A phenylalanine sits on a strand of the SANTA domain of Caenorhabditis elegans Kinetochore null protein 2, with methionines and charged side chains nearby. That patch is the target for an antibody Fv. All structures and binding outcomes here are computed predictions, not measurements.

Target: IRLNLWSMKFNATSFKLEGFVRNEEGTMMQKVCSEFICRRFTSTLLFDVSGRFFDLVGQIDREYQQKMGMPSRIIDEFSNGIPENWAD

Starting design: VH: EVQLVQSGAEVKKPGSSVKVSCKASGGTSRNSWISWVRQAPGQGLEWMGAIRPYDGVANYAQKFQGRVTITADESTSTAYMELSSLRSEDTAVYYCARGLRLFSALDYWGQGTLVTVSS VL: NFMLTQPHSVSESPGKTVTISCTRSSGSIESSDVQWYQQRPGSAPTTVIYENDFRPSGVPDRFSGSIDSSSNSASLTISGLKTEDEADYYCQSYDNSANEMVFGGGTKLTVL

The predicted pose of the binder on its target:
């Protein structure tokens, strides 16, 4: 799943991804939400517990992530994808 | 501060169309969406559809698919909603409202535009 | 497609606490975020809660939101009730399969 305008929702041990996928014609958008992420293959390739792969397209939705209370310093670390040390 | 200013009230005959404008001012991002929500007299809120003005991608509620067209002119920061084949049941206040992304909270609302459809 | 069901009206005295429910008819309330809007007579709605339990800047902390998975519902709680809280209140979520926003039917709050 190629996820645009992606954002994260954390719990104590993992996170879920949210983002948007265009239809084939590019005329509308569908919101897509992952289950909890259980594997990180690269900074932009993730796998959730339900067996779906997510390919993060572009940068994190900074403005939305800020509205949800994430500090700017943390958003900077995730700007281009999920770092290896994301649990820190 | 984001402000949304809508065009004035309209009186329309059945079978005609109405086009309501919504001009945004203040800071808004490329990822923001303008939704259109209507409210018949004494009734609740009903979502009609939304557009991202930056690139014109639009989503429509199924109930209105085929009768509503939502457009935007990014150069003037103005979104438009056109409803065709008007009926008396379309008499309502029509609001535009901004969200930071599709389906997020509508954090700024226009003043509303009363459209009255009467013979 | 699902519906959000709210009580038609609630009333309570100034200084007391009121809770307005928003029950989802099918699928889990946890699958989509819930917003709450206040609408005073003659005015456009305003957001009082977003993303289940966040308050926008300027909304008093006596407004709070919560989710109850066991009853498949969201709730708006207003403590220290004031006469200016008299308004219509709407919950809102989204139906991912239908790709639409969904509003509850609205609740008229009367402060006696």
């Amino acid at each position: 799943i190629r996820l645009n305008l992606w954002s994260m929702k954390f719990n104590a041990t993992s996170f879920k991804l949210e983002g948007f996928v265009r239809n084939e014609e590019g005329t509308m958008m569908q919101k897509v939400c992952s289950e909890f992420i259980c594997r990180r293959f690269t900074s932009t390739l993730l796998f959730d517990v339900s067996g779906r792969f997510f390919d993060l397209v572009g940068q994190i939705d900074r403005e939305y992530q800020q509205k949800m209370g994430m500090p700017s310093r943390i958003i900077d670390e995730f700007s281009n994808g999920i770092p290896e040390n994301w649990a820190d | 501060e984001v402000q949304l200013v809508q065009s004035g009230a309209e009186v329309k005959k059945p079978g005609s169309s109405v086009k309501v404008s919504c001009k945004a001012s203040g800071g808004t991002s490329r990822n923001s969406w303008i939704s259109w929500v209507r409210q018949a007299p004494g009734q609740g809120l009903e979502w009609m559809g939304a557009i991202r003005p930056y690139d014109g991608v639009a989503n429509y509620a199924q109930k209105f698919q085929g009768r509503v067209t939502i457009t935007a002119d990014e150069s003037t920061s103005t979104a438009y909603m056109e409803l065709s084949s008007l009926r008396s049941e379309d008499t309502a206040v029509y609001y535009c409202a901004r969200g930071l992304r599709l389906f997020s909270a509508l954090d700024y609302w226009g003043q509303g535009t009363l459209v009255t459809v009467s013979s | 497609n699902f519906m959000l069901t709210q009580p038609h009206s609630v009333s309570e005295s100034p200084g007391k606490t009121v809770t307005i429910s928003c029950t989802r008819s099918s699928g889990s309330i946890e699958s989509s975020d819930v917003q709450w809007y206040q609408q005073r007579p003659g005015s456009a709605p305003t957001t009082v809660i977003y993303e289940n339990d966040f308050r926008p800047s300027g909304v008093p902390d006596r407004f709070s939101g919560s989710i109850d998975s066991s009853s498949n519902s969201a709730s708006l709680t207003i403590s220290g009730l004031k006469t200016e809280d008299e308004a219509d209140y709407y919950c809102q979520s989204y139906d991912n399969s239908a790709n639409e926003m969904v509003f509850g039917g609205g609740t008229k709050l009367t402060v006696l």

HC and LC mark the binder's heavy and light chains, and residues without a prefix are the target's. Numbering runs sequentially along each chain, not by an antibody scheme.

## Round 1

Is HC A58→L + HC N59→F + HC R101→Y worse at binding than the starting design?

Result: Yes, it is predicted to be far worse. The variant has no reliable pose to inspect. Originally, HC R101 in CDR-H3 hydrogen-bonds to L5 and S7, lies against F20 and Y64, and pairs with D61, while HC N59 bonds to M29's backbone. Aromatic replacements probably cannot reproduce this polar network.

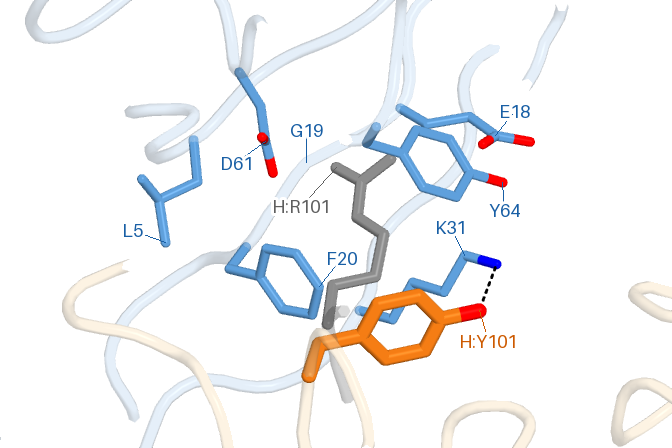
HC R101→Y near F20, D61 and Y64, with the old side chain gray, the new one orange and target residues blue. In every panel, a dashed line is a polar contact in that particular model; the text counts only contacts that most of the models share.

## Round 2

What's the binding verdict on HC D55→V + HC L102→V + HC F103→W?

Result: Unfavorable, with much weaker predicted binding. The valines give up HC D55's salt bridge to R22 and HC L102's packing against M29. The tryptophan adds contact with G19 and F20, apparently without compensating.

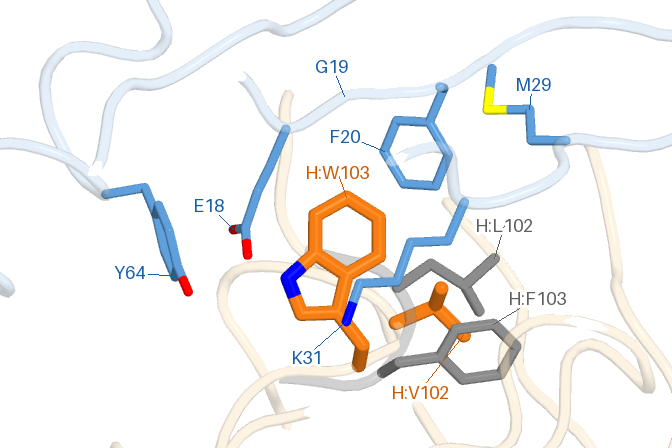
HC F103→W + HC L102→V beside G19, F20, M29 and K31.

## Round 3

Does HC W33→F + HC R52→Q + HC A58→T damage the interface?

Result: No, it is expected to benefit binding, and becomes the running best. In CDR-H2, glutamine removes a positive charge near R22, plausibly easing repulsion, and HC T58 keeps the backbone hydrogen bond to T27. HC F33 only grazes M29, where tryptophan packed. No single edit can take the credit.

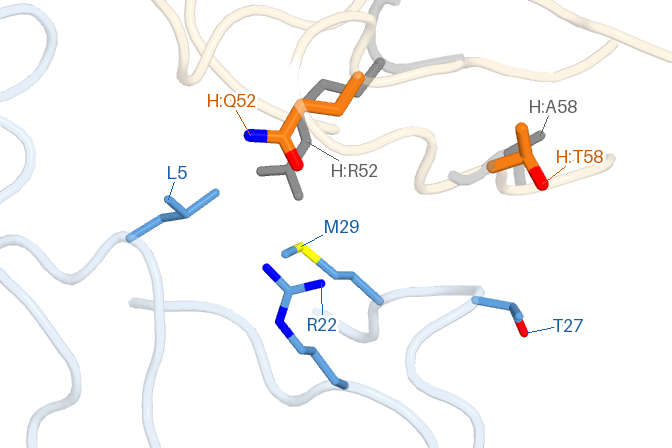
HC R52→Q + HC A58→T near R22, T27 and M29.

## Round 4

Does HC N59→L + LC Y50→V + LC E51→W favor or disfavor binding?

Result: It strongly disfavors predicted binding. No dependable pose emerges. In the running best, LC E51 pairs with K9 and hydrogen-bonds to Y64, while LC Y50 and HC N59 bond to the backbones of K67 and M29. Hydrophobic replacements likely forfeit these links.

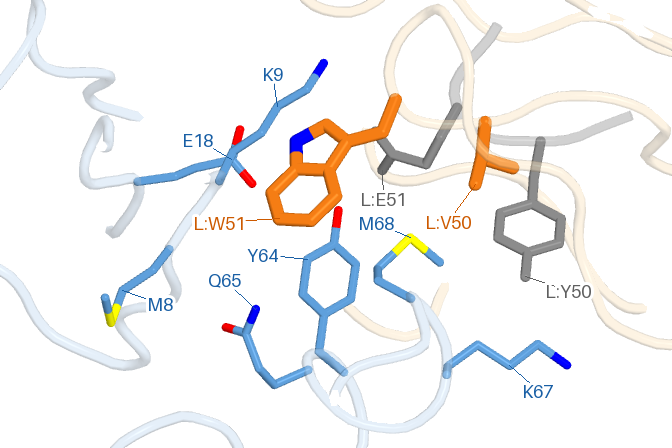
LC E51→W + LC Y50→V near K9, Y64, K67 and M68.

## Round 5

What's the binding outcome of HC R30→T + HC Y54→T + LC N52→D?

Result: No meaningful predicted shift, so the edits are dropped. None of these loop positions steadily touches the target, before or after.

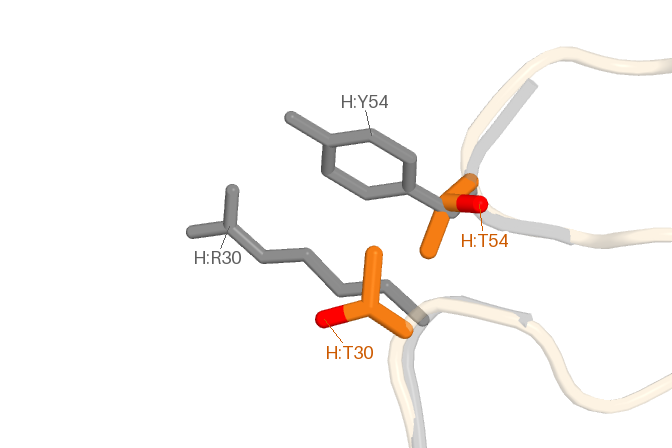
HC R30→T + HC Y54→T, with no target residue close enough to draw.

## Round 6

Is HC L100→K + LC D33→Q + LC F54→V worse at binding than the running best?

Result: Yes, it is computed to be far worse. The new contacts are uncertain, but the edits remove an acid paired with K9, shrink a side chain resting on M68, and put lysine where leucine lay against K67. Each could plausibly hurt.

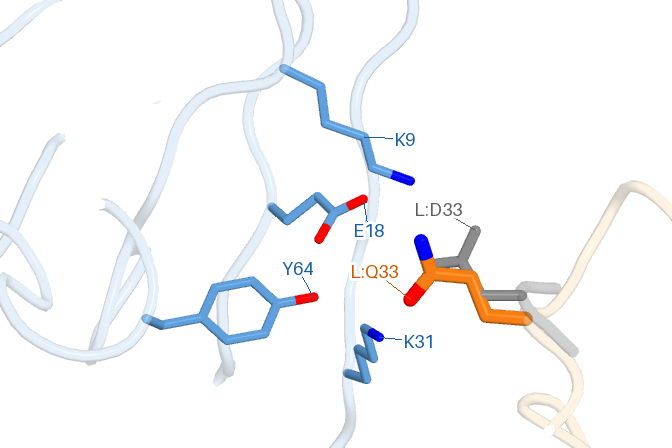
LC D33→Q near K9, E18 and K31.

## Round 7

What's the verdict on HC Y54→T + LC S32→E + LC N96→S?

Result: Favorable, with slightly stronger predicted binding, and all three edits carry forward. LC E32 gives a previously idle CDR-L1 position a salt bridge to K31, a likely contributor. LC S96 keeps the backbone hydrogen bond to Q30 but loses the side-chain one. HC T54 stays out of contact.

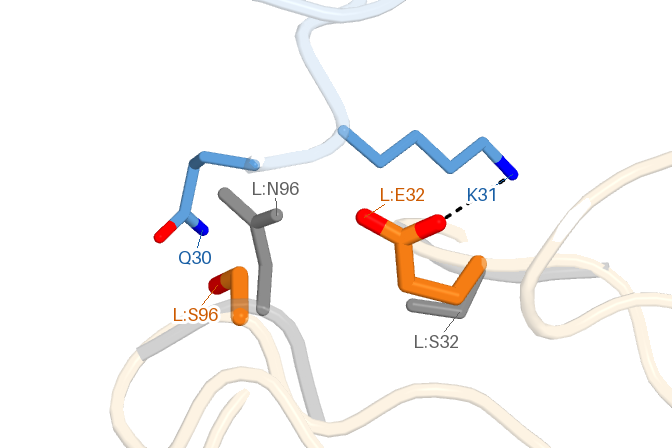
LC N96→S + LC S32→E beside Q30 and K31.

## Round 8

Does HC R30→T + LC E30→G + LC S97→E damage the interface?

Result: No, binding is expected to hold, and the running best stays. Neither the old nor the new residues engage the target consistently, which may explain the tolerance.

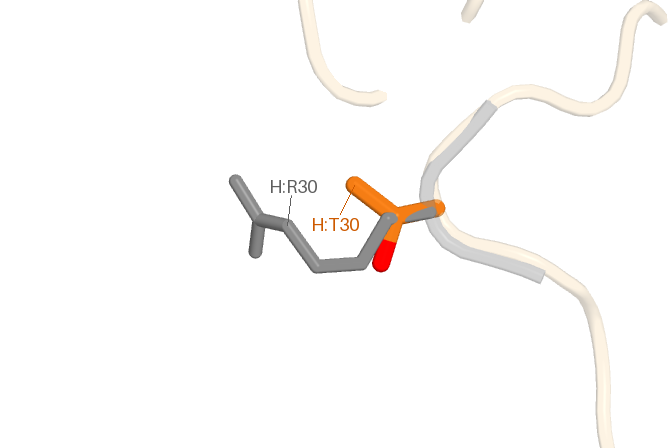
HC R30→T, with no target residue within drawing range.

## Round 9

Does HC Q52→Y + HC T58→A + LC E30→G favor or disfavor binding?

Result: It heavily disfavors modelled binding. Tyrosine packs against L5 and M29, which glutamine only brushed, but HC A58 loses the backbone bond to T27. The ring may nudge CDR-H2 out of place.

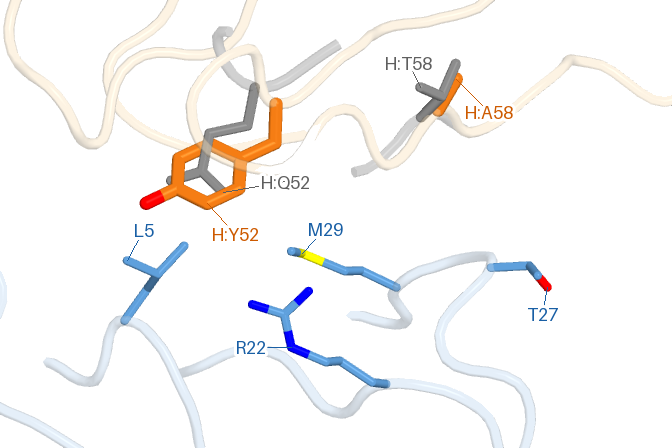
HC Q52→Y + HC T58→A near L5, T27 and M29.

## Round 10

What's the outcome of HC Q52→R + HC V57→A + HC T58→A?

Result: A reduction in predicted binding. Arginine returns positive charge to the neighborhood of R22, and HC A57 no longer reaches M28. The T27 backbone bond survives, so repulsion and lost packing are the likelier causes.

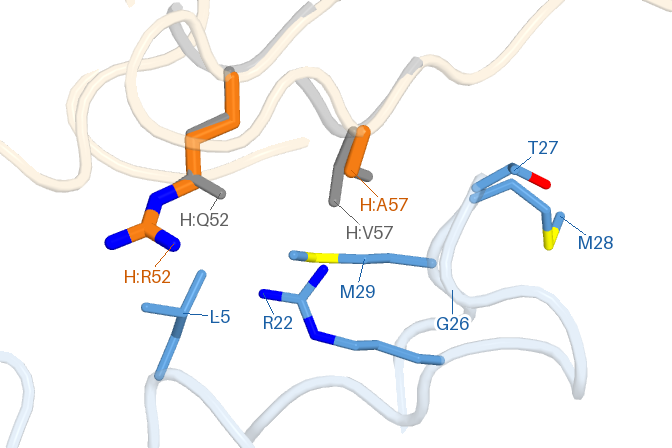
HC V57→A + HC Q52→R near R22, M28 and M29.

## Round 11

Is HC L102→V + LC D33→K + LC Y94→Q worse at binding than the running best?

Result: Yes, the prediction is far worse. The variant cannot be placed with confidence. Lysine replaces an acidic partner of K9 and probably repels it, while the other edits risk HC L102's packing against F20 and LC Y94's hold on Q30 and K31.

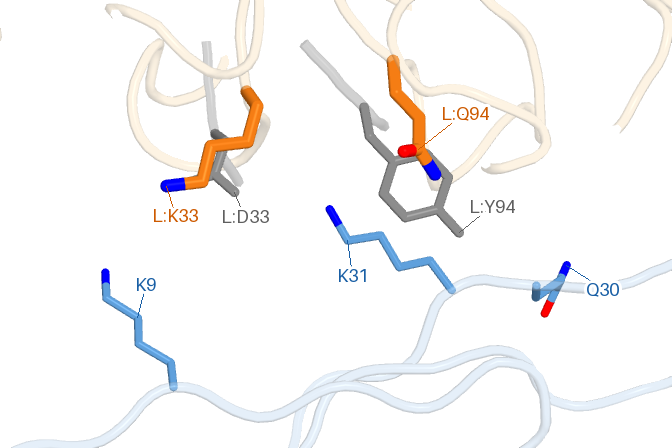
LC D33→K + LC Y94→Q near K9, Q30 and K31.

## Round 12

What's the binding verdict on HC Q52→Y + HC V57→T + LC E30→G?

Result: Unfavorable, with weaker computed binding. Tyrosine again settles against L5 and M29, and HC T57 adds a hydrogen bond to R22 while still touching M28 and M29. These gains don't explain the decline.

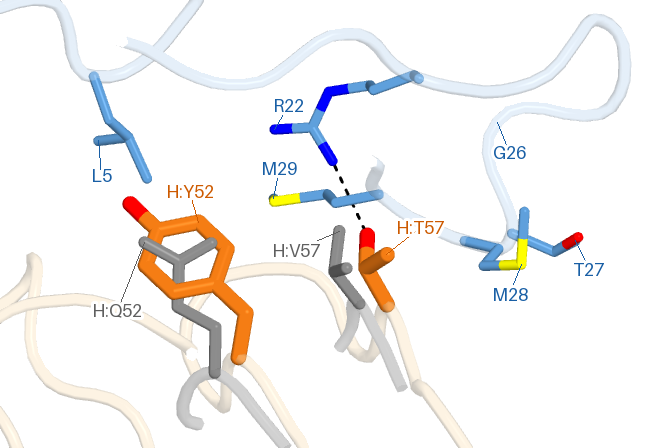
HC V57→T + HC Q52→Y beside L5, R22, M28 and M29.

## Round 13

Does HC N59→W + HC L100→Y + HC R101→G damage the interface?

Result: Yes, binding is expected to suffer badly. There is no trustworthy pose. Glycine deletes the side chain that reaches S7, E18, F20 and Y64 in the running best, and the two larger aromatics may fit poorly beside M29 and the target's helix.

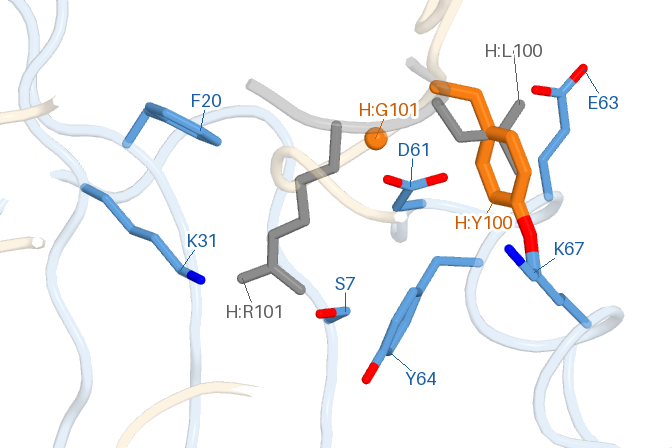
HC R101→G + HC L100→Y near S7, F20, Y64 and K67.

## Round 14

Does HC Q52→W + HC T58→V + LC E51→F favor or disfavor binding?

Result: It disfavors predicted binding. LC F51 lies against Y64, K67 and M68, but K9 loses its salt bridges to both LC E51 and LC D33. The T27 backbone bond also goes. Extra packing, including HC W52 on L5 and M29, seems a poor trade.

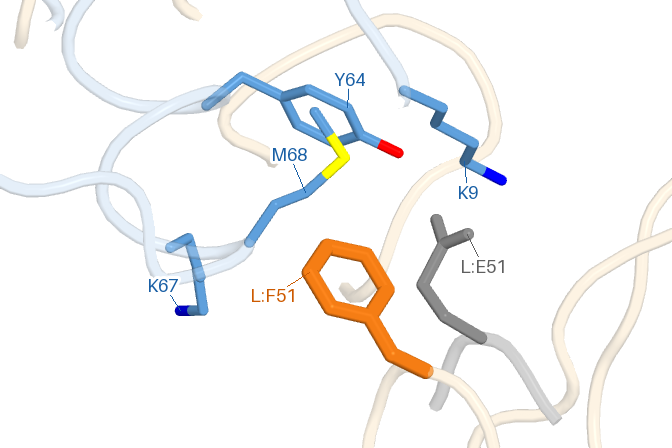
LC E51→F among K9, Y64, K67 and M68.

## Round 15

What's the binding outcome of HC Q52→R + HC T54→S + LC S96→N?

Result: A large predicted reduction. LC N96 regains its side-chain bond to Q30 as LC Y94 loses its own, and HC S54 makes no lasting contact. Arginine beside R22 is again a suspect, though it is not tested alone.

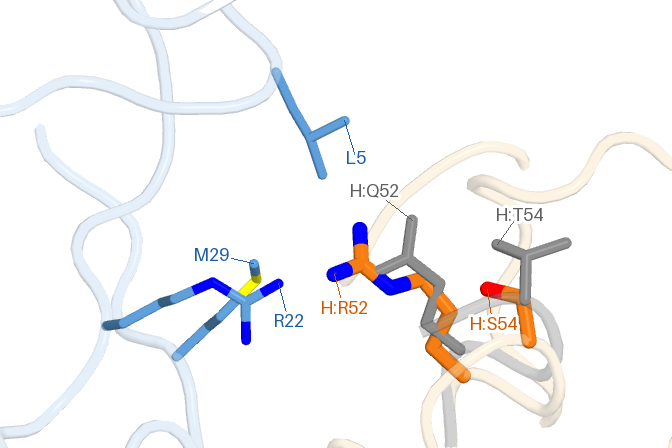
HC Q52→R + HC T54→S with L5, R22 and M29.

## Round 16

Is HC R30→T + HC S104→G + LC N52→D worse at binding than the running best?

Result: No, it is predicted to be better, and the edits are kept. None makes steady target contact, but HC R101 regains its salt bridge to D61 and LC E51 now packs against Y64. Glycine may help CDR-H3 settle, since the other two edits were part of the neutral round 5, although on a different background.

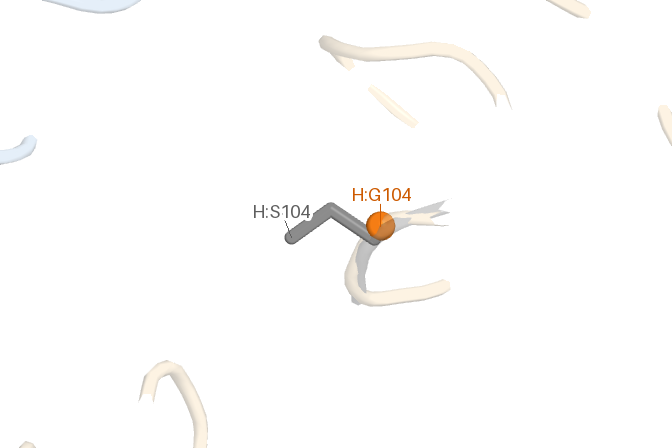
HC S104→G, with no target residue near enough to show.

## What this target wants

The round 16 design is the overall best, with a confidently modelled interface and far better predicted binding than the start. It combines the edits of rounds 3, 7 and 16.

Final design: VH: EVQLVQSGAEVKKPGSSVKVSCKASGGTSTNSFISWVRQAPGQGLEWMGAIQPTDGVTNYAQKFQGRVTITADESTSTAYMELSSLRSEDTAVYYCARGLRLFGALDYWGQGTLVTVSS VL: NFMLTQPHSVSESPGKTVTISCTRSSGSIESEDVQWYQQRPGSAPTTVIYEDDFRPSGVPDRFSGSIDSSSNSASLTISGLKTEDEADYYCQSYDSSANEMVFGGGTKLTVL

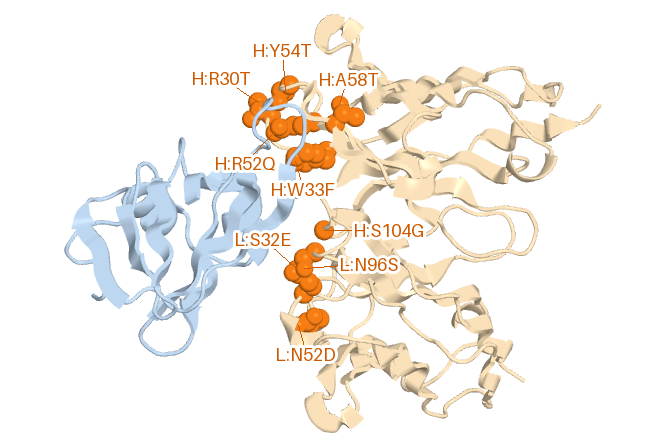
The final complex, with the target pale blue, the binder pale orange and side chains that differ from the start as orange spheres.

The predictions favor an arginine at the center: HC R101 lies against F20 and Y64 and pairs with E18 and D61. Around it, they favor acids facing the target's positive charges, with LC D33 and LC E51 at K9, LC E32 at K31, and HC D55 at R22.

They also favor keeping hydrophobic side chains at HC L100, HC L102, HC V57 and LC F54, which cover K67, F20, M28 and M68 respectively. HC T58, HC N59 and LC Y50 supply hydrogen bonds to the target's backbone.

Because edits come in groups, lessons about single positions remain inferences. Still, the predictions favor neutral HC Q52 over arginine or a bulky aromatic, and they argue against placing positive charge near R22 or K9, or trading salt bridges and backbone hydrogen bonds for more packing.